# Fitting a minibinder to a sugar transporter's ATP-binding protein

How can one small protein match a surface that mixes charged side chains, aromatic rings and glycine-rich loops? Charges need partners to offset the water they shed, rings favor close packing, and glycines leave little but backbone to hold. This site, on the ATP-binding protein of a sugar ABC transporter, has all three. The binder is a 64-residue chain with an opening loop and two helices. Every structure and effect on binding here is computed, not measured.

Target sequence: MSDQPLVRMRGITKRFGGVTALQDVDLEAYSGEVLAIVGDNGAGKSTLIKILTGVYQATEGEIFLDGKRLEMSSHSDAIKVGIDAVYQTLALADHLTPANNMFLGNELTKRVLGIPMLDNRRMKSEATRILDERLGVRLRSMDVQTDSLSGGQRQAVAIARAVYHEDLRLLVMDEPTAALGPQETARTLKLIKSLRDQGLAVILISHSLDDVFEVADRVHVQRRGRAVGVVNTAQSSVQEVLGLIVGAQDAAA

Starting binder: MSDEVTYDDFTEDELAETFRLERLADRYFRLFFNGLISEKTLRRLVQRILRQMDAIGRAARRRR

Predicted structure:
């Protein structure tokens, strides 16, 4: 068992001009673990994730990766150290094949008579391999347009794009089940658990506490820009977490 | 007393506008992630959001 978190955020404060959106937030994420971040609108969940993924710079505080201080000025910097994000399935290019979606912007090439050309066969075979081996997904056909896929299949393609690089260490997922029916939700949650079991660190944002308790090992609760608690799902309940979200402890005081 | 302006100091209208701006920033990031806008464009759009949030914060600070 690792004694150290993969990622540690310490004392994270974020101000947008004159507004403090996050105040003194600590967060730890571990390899082989799913950490859920929950809270109401305005709790700071999105801001915290944007700092972790290099989109925003914290006003105060530090981020550590493998115990070493991490400085990021862009999302590209986060990708270089193995931190990436998947945001809702709806943003895939519907007219492209699953493989073309997966490799968009990072297409594989081959030389034909000294001229670089797209290697569509290789991209198709690699996409098929990653979907099957990493995600346990076999599509009926890899030659169809992505708009013919179910929501869960589309989510698998989006995740495949992130996990294709073997250097990925932390995957951040923003509402990965929000647009899915119950059956596809269950499949997506199993997929997330599988990635965790392969050693990946996963952070997810979800407003569905049922999904959170199905998939997450720990729950980090945000309220009004502050971390108000972290619970182990095996030793907690949806009701306890809901109480933290709405501030039931503050009311008892 | 804290000098920090937080969401606790906001009127209902200020809080609603802040949440609108947060949702807009999320939309811009999704466009960037999906290759529909450049990182340069994302930074410009986020900078505009930050200026609007700063204006809300300054108004709230003037009220104390």
């Amino acid at each position: 068992m690792s004694d150290q978190p993969l990622v540690r955020m310490r004392g994270i404060t974020k101000r947008f001009g004159g507004v403090t959106a996050l105040q003194d937030v600590d967060l730890e994420a571990y390899s082989g673990e799913v950490l859920a971040i929950v809270g109401d609108n305005g709790a700071g969940k999105s801001t915290l994730i944007k700092i972790l993924t290099g989109v925003y710079q914290a006003t105060e505080g530090e981020i550590f990766l493998d115990g070493k201080r991490l400085e990021m000025s862009s999302h590209s910097d986060a990708i270089k150290v193995g931190i990436d994000a998947v945001y809702q399935t709806l943003a895939l290019a519907d007219h492209l094949t699953p493989a073309n979606n997966m490799f968009l912007g990072n297409e594989l090439t081959k030389r034909v008579l000294g001229i670089p050309m797209l290697d569509n066969r290789r991209m198709k075979s690699e996409a098929t391999r990653i979907l099957d081996e990493r995600l346990g997904v076999r599509l009926r056909s890899m030659d169809v347009q992505t708009d013919s896929l179910s929501g869960g299949q589309r989510q698998a393609v989006a995740i495949a794009r992130a996990v294709y690089h073997e250097d990925l260490r932390l995957l951040v997922m923003d509402e990965p089940t929000a647009a899915l029916g119950p059956q596809e939700t269950a499949r997506t949650l199993k997929l997330i658990k599988s990635l965790r079991d392969q050693g990946l660190a996963v952070i997810l944002i979800s407003h569905s506490l049922d999904d959170v308790f199905e998939v997450a090992d720990r729950v980090h609760v945000q309220r009004r820009g502050r971390a108000v608690g972290v619970v182990n799902t095996a030793q907690s309940s949806v009701q306890e977490v809901l109480g933290l979200i709405v501030g039931a402890q503050d009311a008892a005081a | 007393m804290s000098d920090e302006v937080t969401y606790d100091d906001f009127t209902e209208d200020e809080l609603a506008e802040t949440f609108r701006l947060e949702r807009l920033a999320d939309r811009y990031f999704r466009l960037f992630f999906n290759g529909l806008i450049s990182e340069k464009t994302l930074r410009r759009l986020v900078q505009r959001i930050l200026r609007q949030m700063d204006a809300i914060g300054r108004a709230a600070r003037r009220r104390r």

Each round applies its changes to the best design so far, and all changes are in the binder.

## Round 1: N34S and L50H

N34, in the first helix, rests against the target's A91, and L50, in the second, against the target's F16. With both changes, does the binder become less sticky?

No, it is predicted to become stickier, and both changes are carried forward. S34 only grazes the target around A91, while H50 keeps the target's F16 and adds Y56. The binder's E39 and R43 also gain contacts along the target's S73 to H75. A smaller residue at 34 may let the binder settle closer, though the two effects cannot be separated.

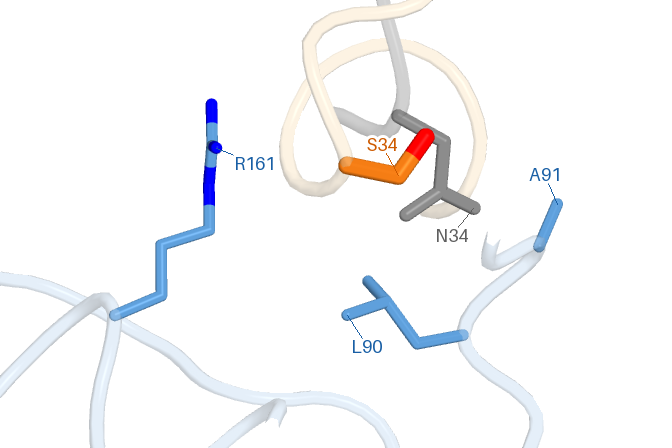
N34S near the target's L90, A91 and R161, with the old side chain gray, the new one orange and target residues blue. The close-ups each come from a single predicted structure, whose polar contacts are dashed; the description keeps to bonds found in a majority of the models.

## Round 2: D54T and G57F

In the second helix, D54 lies against the target's G17 and hydrogen-bonds to the backbone of G18. The binder's G57 skims the target's V19. Should this pair be kept or cut, or does it not matter?

Cut it; predicted binding worsens sharply. The variant cannot be placed reliably on the target. Losing the aspartate's hydrogen bond or forcing a ring into a glycine's space could be responsible.

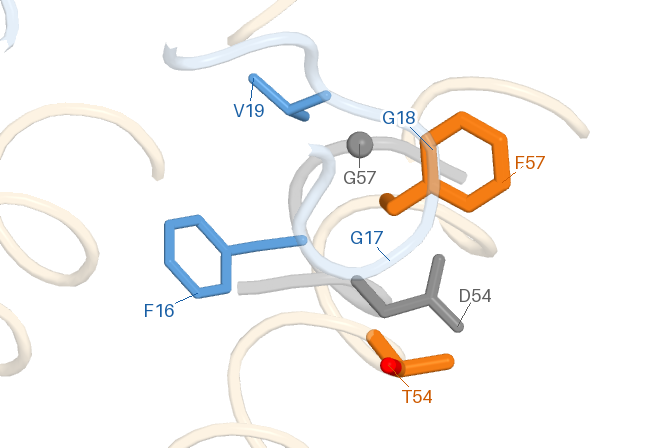
D54T and G57F beside the target's F16, G17, G18 and V19.

## Round 3: D8S and A25R

D8, in the opening loop, forms a salt bridge with the target's R224. A25, in the first helix, lightly brushes the target's K50 and Y56. How does the variant compare with the best design so far?

It is predicted to bind far worse, with no dependable binding position, and is dropped. An arginine at 25 may be repelled by the target's K50, but this round cannot distinguish that from the loss of D8.

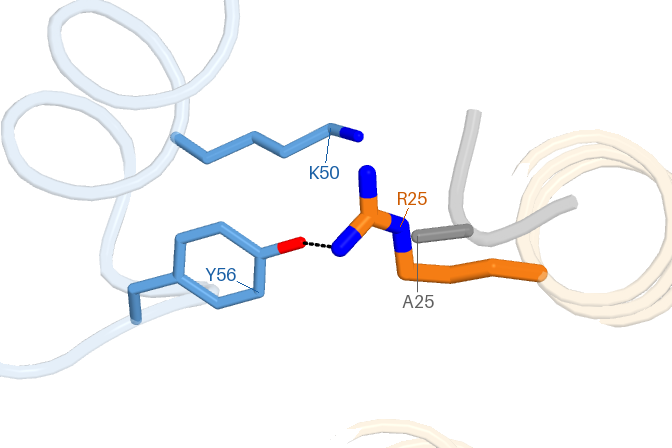
A25R beside the target's K50 and Y56.

## Round 4: E4Y and R30A

E4, in the opening loop, pairs with the target's R15 and hydrogen-bonds to T20. R30, in the first helix, lies on the target's Y87 and hydrogen-bonds to T89. Is this variant the better binder?

Yes, it is predicted to be far better, and both changes stay. Y4 packs against the target's R15 and G18, and A30 still meets Y87. A broad ring may serve better than an exposed salt bridge, or trimming the arginine may relieve crowding.

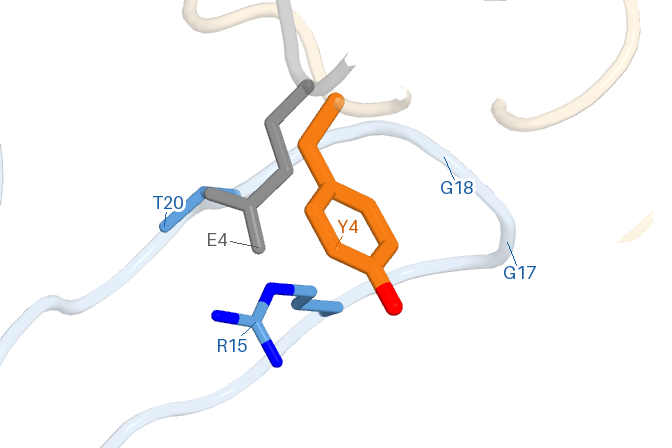
E4Y among the target's R15, G17, G18 and T20.

## Round 5: Y4Q and S34Y

Y4 covers the target's R15 and G18, and S34 now sits against the target's A91. Do these changes make the binder less sticky?

Yes, it is predicted to be less sticky, so both are discarded. Yet Q4 adds hydrogen bonds to the target's G17 backbone and T20, while Y34 bonds to the target's Y87 backbone and reaches L92 and A158. The binder's E39, however, stops packing against the target's S74 and H75. Bulk at 34 may shift the binder, trading one patch for another.

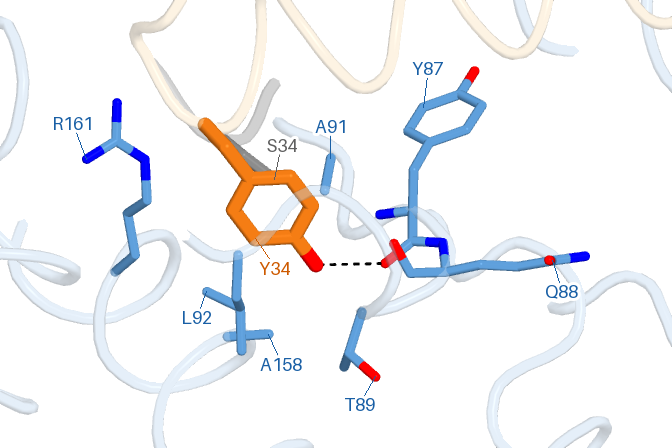
S34Y near the target's Y87, A91, L92 and A158.

## Round 6: T18I and F19Y

In the first helix, T18 has no lasting contact with the target, while F19 rests on the target's N41 and G42. What is the call: keep, cut or indifferent?

Keep; predicted binding improves, and both are carried forward. Y19 preserves the packing and adds a hydrogen bond to the target's N41 backbone, and the binder's Y7 gains the target's A21. The new hydroxyl is a plausible cause, although I18, still out of contact, could help by stabilizing the helix.

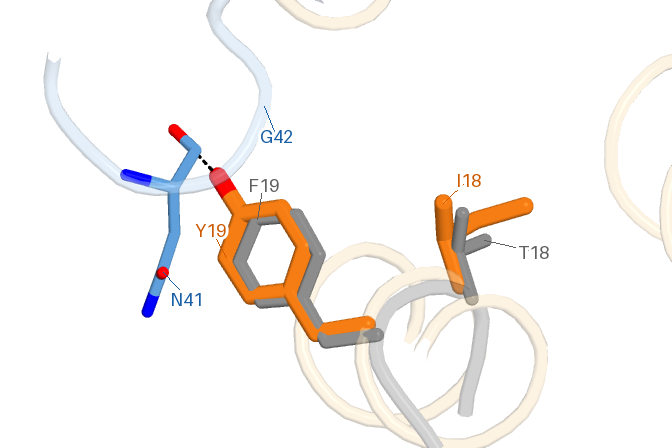
F19Y and T18I, with the target's N41 and G42.

## Round 7: A25E

A25 makes only glancing contact with the target's Y56. Following A25E, how does the binder compare with the best design so far?

It is predicted to bind better, and E25 is retained. The glutamate packs against the target's K50 and Y56, forming a salt bridge with the lysine and a hydrogen bond with the tyrosine. These likely outweigh the binder's Y7 losing the target's A21. Since the change comes alone, the gain belongs to it.

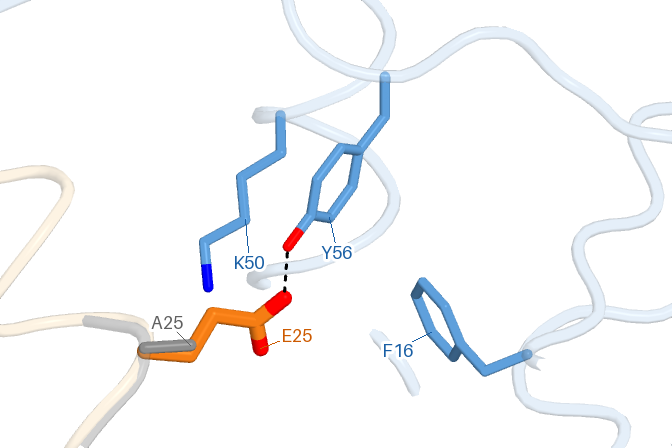
A25E near the target's F16, K50 and Y56.

## Round 8: L31F and E39D

L31, in the first helix, grazes the target's A91. E39, in the second, lies against the target's S74 and H75 and hydrogen-bonds to the H75 backbone. Do these changes make a better binder?

No, it is predicted to be far worse, and neither stays. Both new residues lack steady contact, and the binder's E25 and L42 lose packing on the target's K50 and V55, respectively. Aspartate keeps the charge but may be too short, and F31 could share the blame.

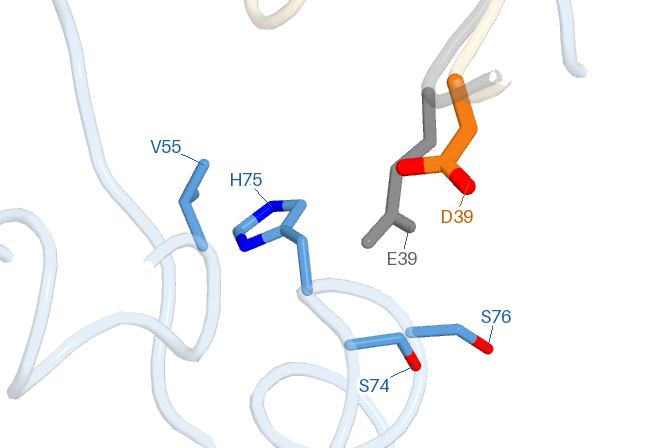
E39D near the target's V55, S74, H75 and S76.

## Round 9: F33R and V46I

F33, in the first helix, nestles among the target's T53, H75, A85 and Y87, and its backbone bonds to R161. V46, in the second, skims the target's Y56. Does the binder become less sticky?

Yes, it is predicted to be much less sticky, and the pair is rejected. R33 finds a salt bridge with the target's D84, but gives up the ring's packing and approaches the positive R161. I46 remains marginal. The pocket probably prefers an aromatic ring to a charge.

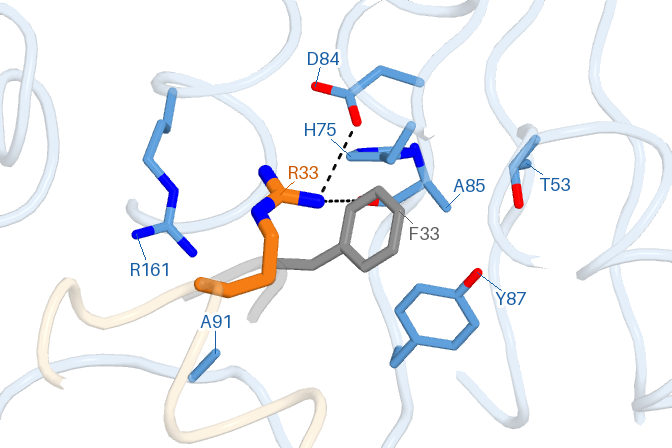
F33R among the target's T53, H75, D84, A85, Y87 and R161.

## Round 10: L36D and H50D

L36, between the helices, contacts the target's A91 and L104. H50 packs against the target's F16 and Y56 and hydrogen-bonds to the tyrosine. Keep, cut or indifferent?

Cut; predicted binding falls steeply, and no trustworthy complex emerges. Both changes put a short, charged side chain against largely nonpolar partners, where shedding water is probably costly.

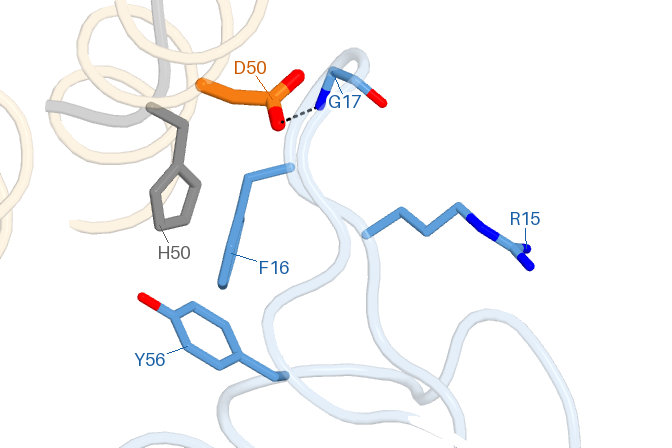
H50D near the target's F16 and Y56.

## Round 11: E25L and S34E

E25 holds the target's K50 and Y56, while S34 lightly touches the target's A91, L92, N101, L104 and R161. How does this variant stand against the best design so far?

It is predicted to bind far worse and is set aside. L25 loses the salt bridge and only brushes the target's Y56. E34 meets the target's A91 and bonds through its own backbone to R161, but the binder's F33 and L36 lose packing. Lost charge pairing and crowding may both contribute.

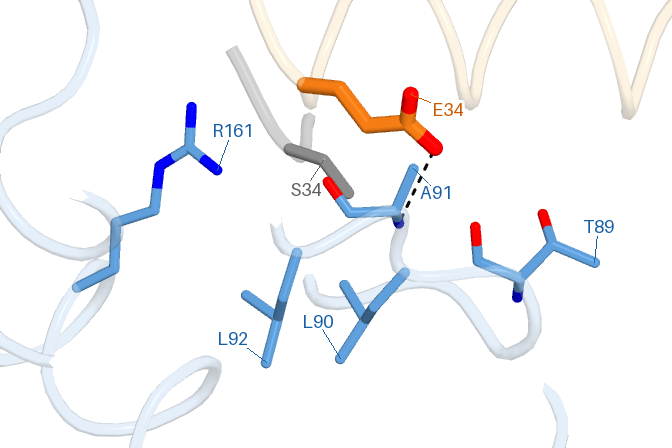
S34E near the target's A91, L92 and R161.

## Round 12: D8E and S34Q

D8 pairs with the target's R224, and S34 sits loosely near the target's A91. Is the variant with both lengthened the better binder?

No, it is predicted to be far worse, so neither is adopted. E8 preserves the salt bridge and Q34 packs on the target's A91, but the binder's E25 and R43 lose packing on the target's Y56 and V55, respectively. Suspicion again falls on size at 34, without proof.

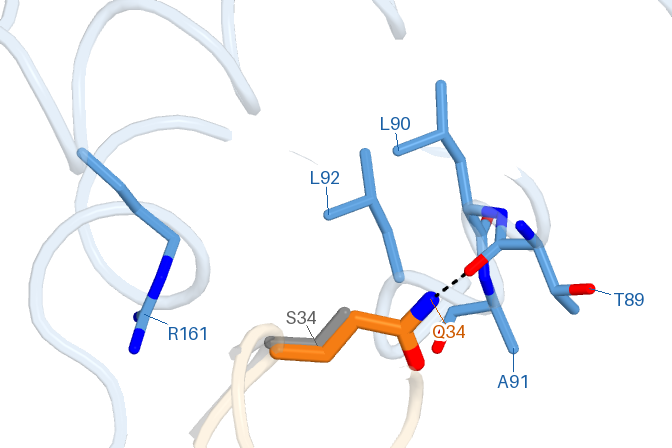
S34Q near the target's A91, L92 and R161.

## Round 13: G35N and L42I

G35, between the helices, skims the target's L104, G105 and R161. L42, in the second helix, rests on the target's V55. Is the resulting binder less sticky?

Yes, it is predicted to be far less sticky, and both are dropped. N35 bonds to the target's L104 backbone, but I42 loses contact and the binder's E25 and F29 lose packing. The turn may need glycine's flexibility, or isoleucine's branching may spoil the fit.

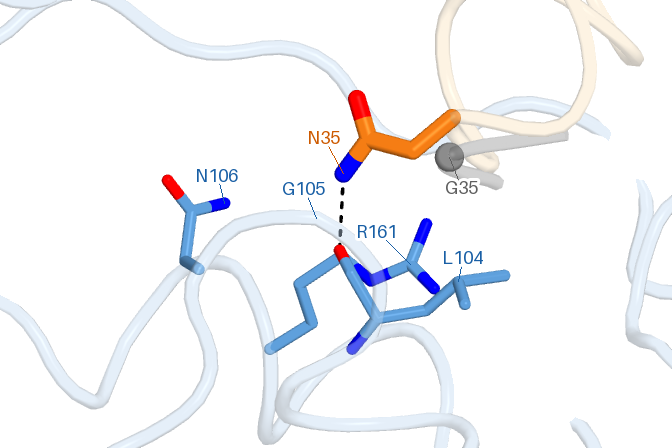
G35N beside the target's L104, G105 and R161.

## Round 14: D8S

D8 packs against the target's R224 and forms a salt bridge with it. Taken alone, is D8S a keep, a cut or a matter of indifference?

Indifferent; predicted binding is about level, and D8 remains. S8 has no lasting contact, so the salt bridge appears to add little. This points toward A25R as the trouble in round 3, though the surrounding design has since changed.

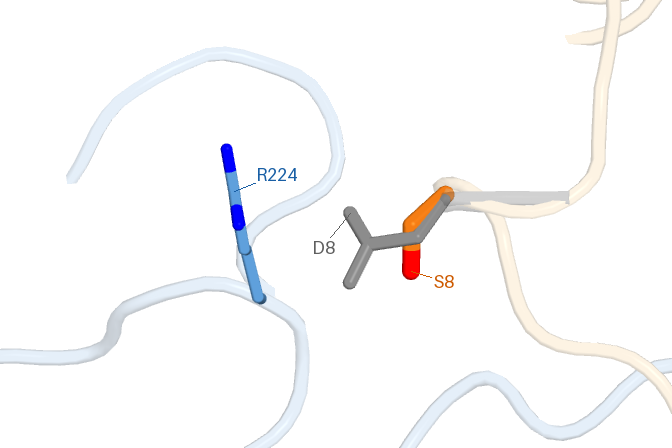
D8S beside the target's R224.

## Round 15: V5F and E39D

V5, in the opening loop, pairs backbone to backbone with the target's G18 and T20 and touches V19. E39 holds the target's S74 and H75. How does the variant compare with the best design so far?

It is predicted to bind far worse, cannot be positioned with confidence, and is discarded. A bulky F5 might disrupt the backbone pairing. E39D has now appeared in two poor variants, but never alone.

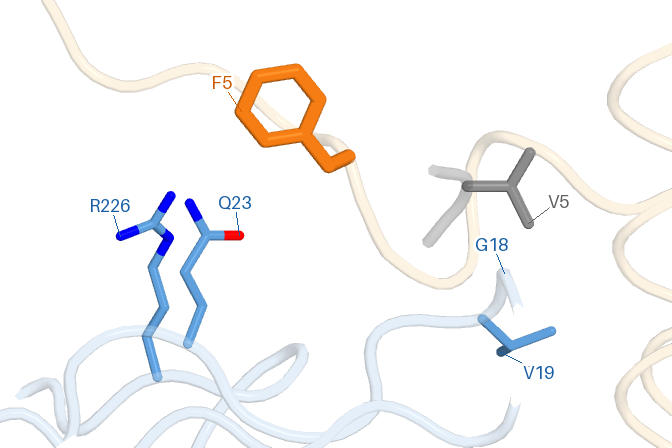
V5F, with the variant laid onto the earlier design's pose, near the target's G18, V19, Q23 and R226.

## What this target wants

The best design overall comes from round 7 and carries E4Y, T18I, F19Y, A25E, R30A, N34S and L50H. It is predicted to bind far better than the start, with a confidently modelled interface.

Final binder: MSDYVTYDDFTEDELAEIYRLERLEDRYFALFFSGLISEKTLRRLVQRIHRQMDAIGRAARRRR

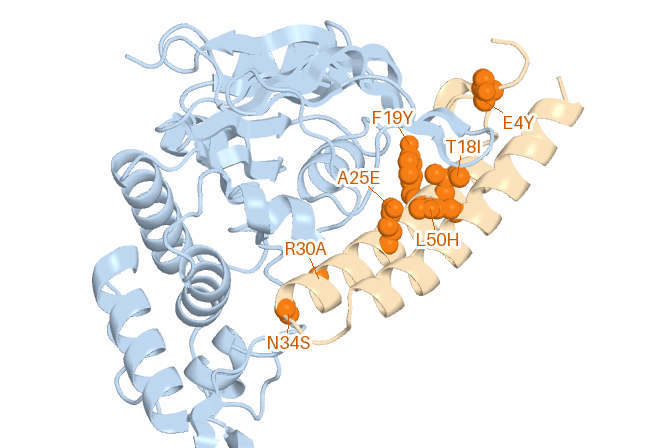
The final complex, with the target pale blue, the binder pale orange and side chains that differ from the start as orange spheres.

The predictions favor an aromatic core, with the binder's F29, F32 and F33 covering the target's surface around V55, H75 and Y87. The clearest single preference is glutamate at binder position 25, facing the target's K50 and Y56.

Other preferences rest on paired changes or modelled contacts. They favor binder rings at 4, 19 and 50, against the target's R15, N41 and F16 respectively, and small residues at 30, 34 and 35. They also support keeping the binder's V5 for backbone pairing, L36 and L42 for nonpolar packing, and E39 and D54 for hydrogen bonds to the target's backbone. The binder's salt bridge at 8 appears optional.

The predictions argue against a positive charge facing the target's K50, charges at binder positions 33, 36 and 50, bulk at 34, and any new contact that comes at the expense of the surrounding fit.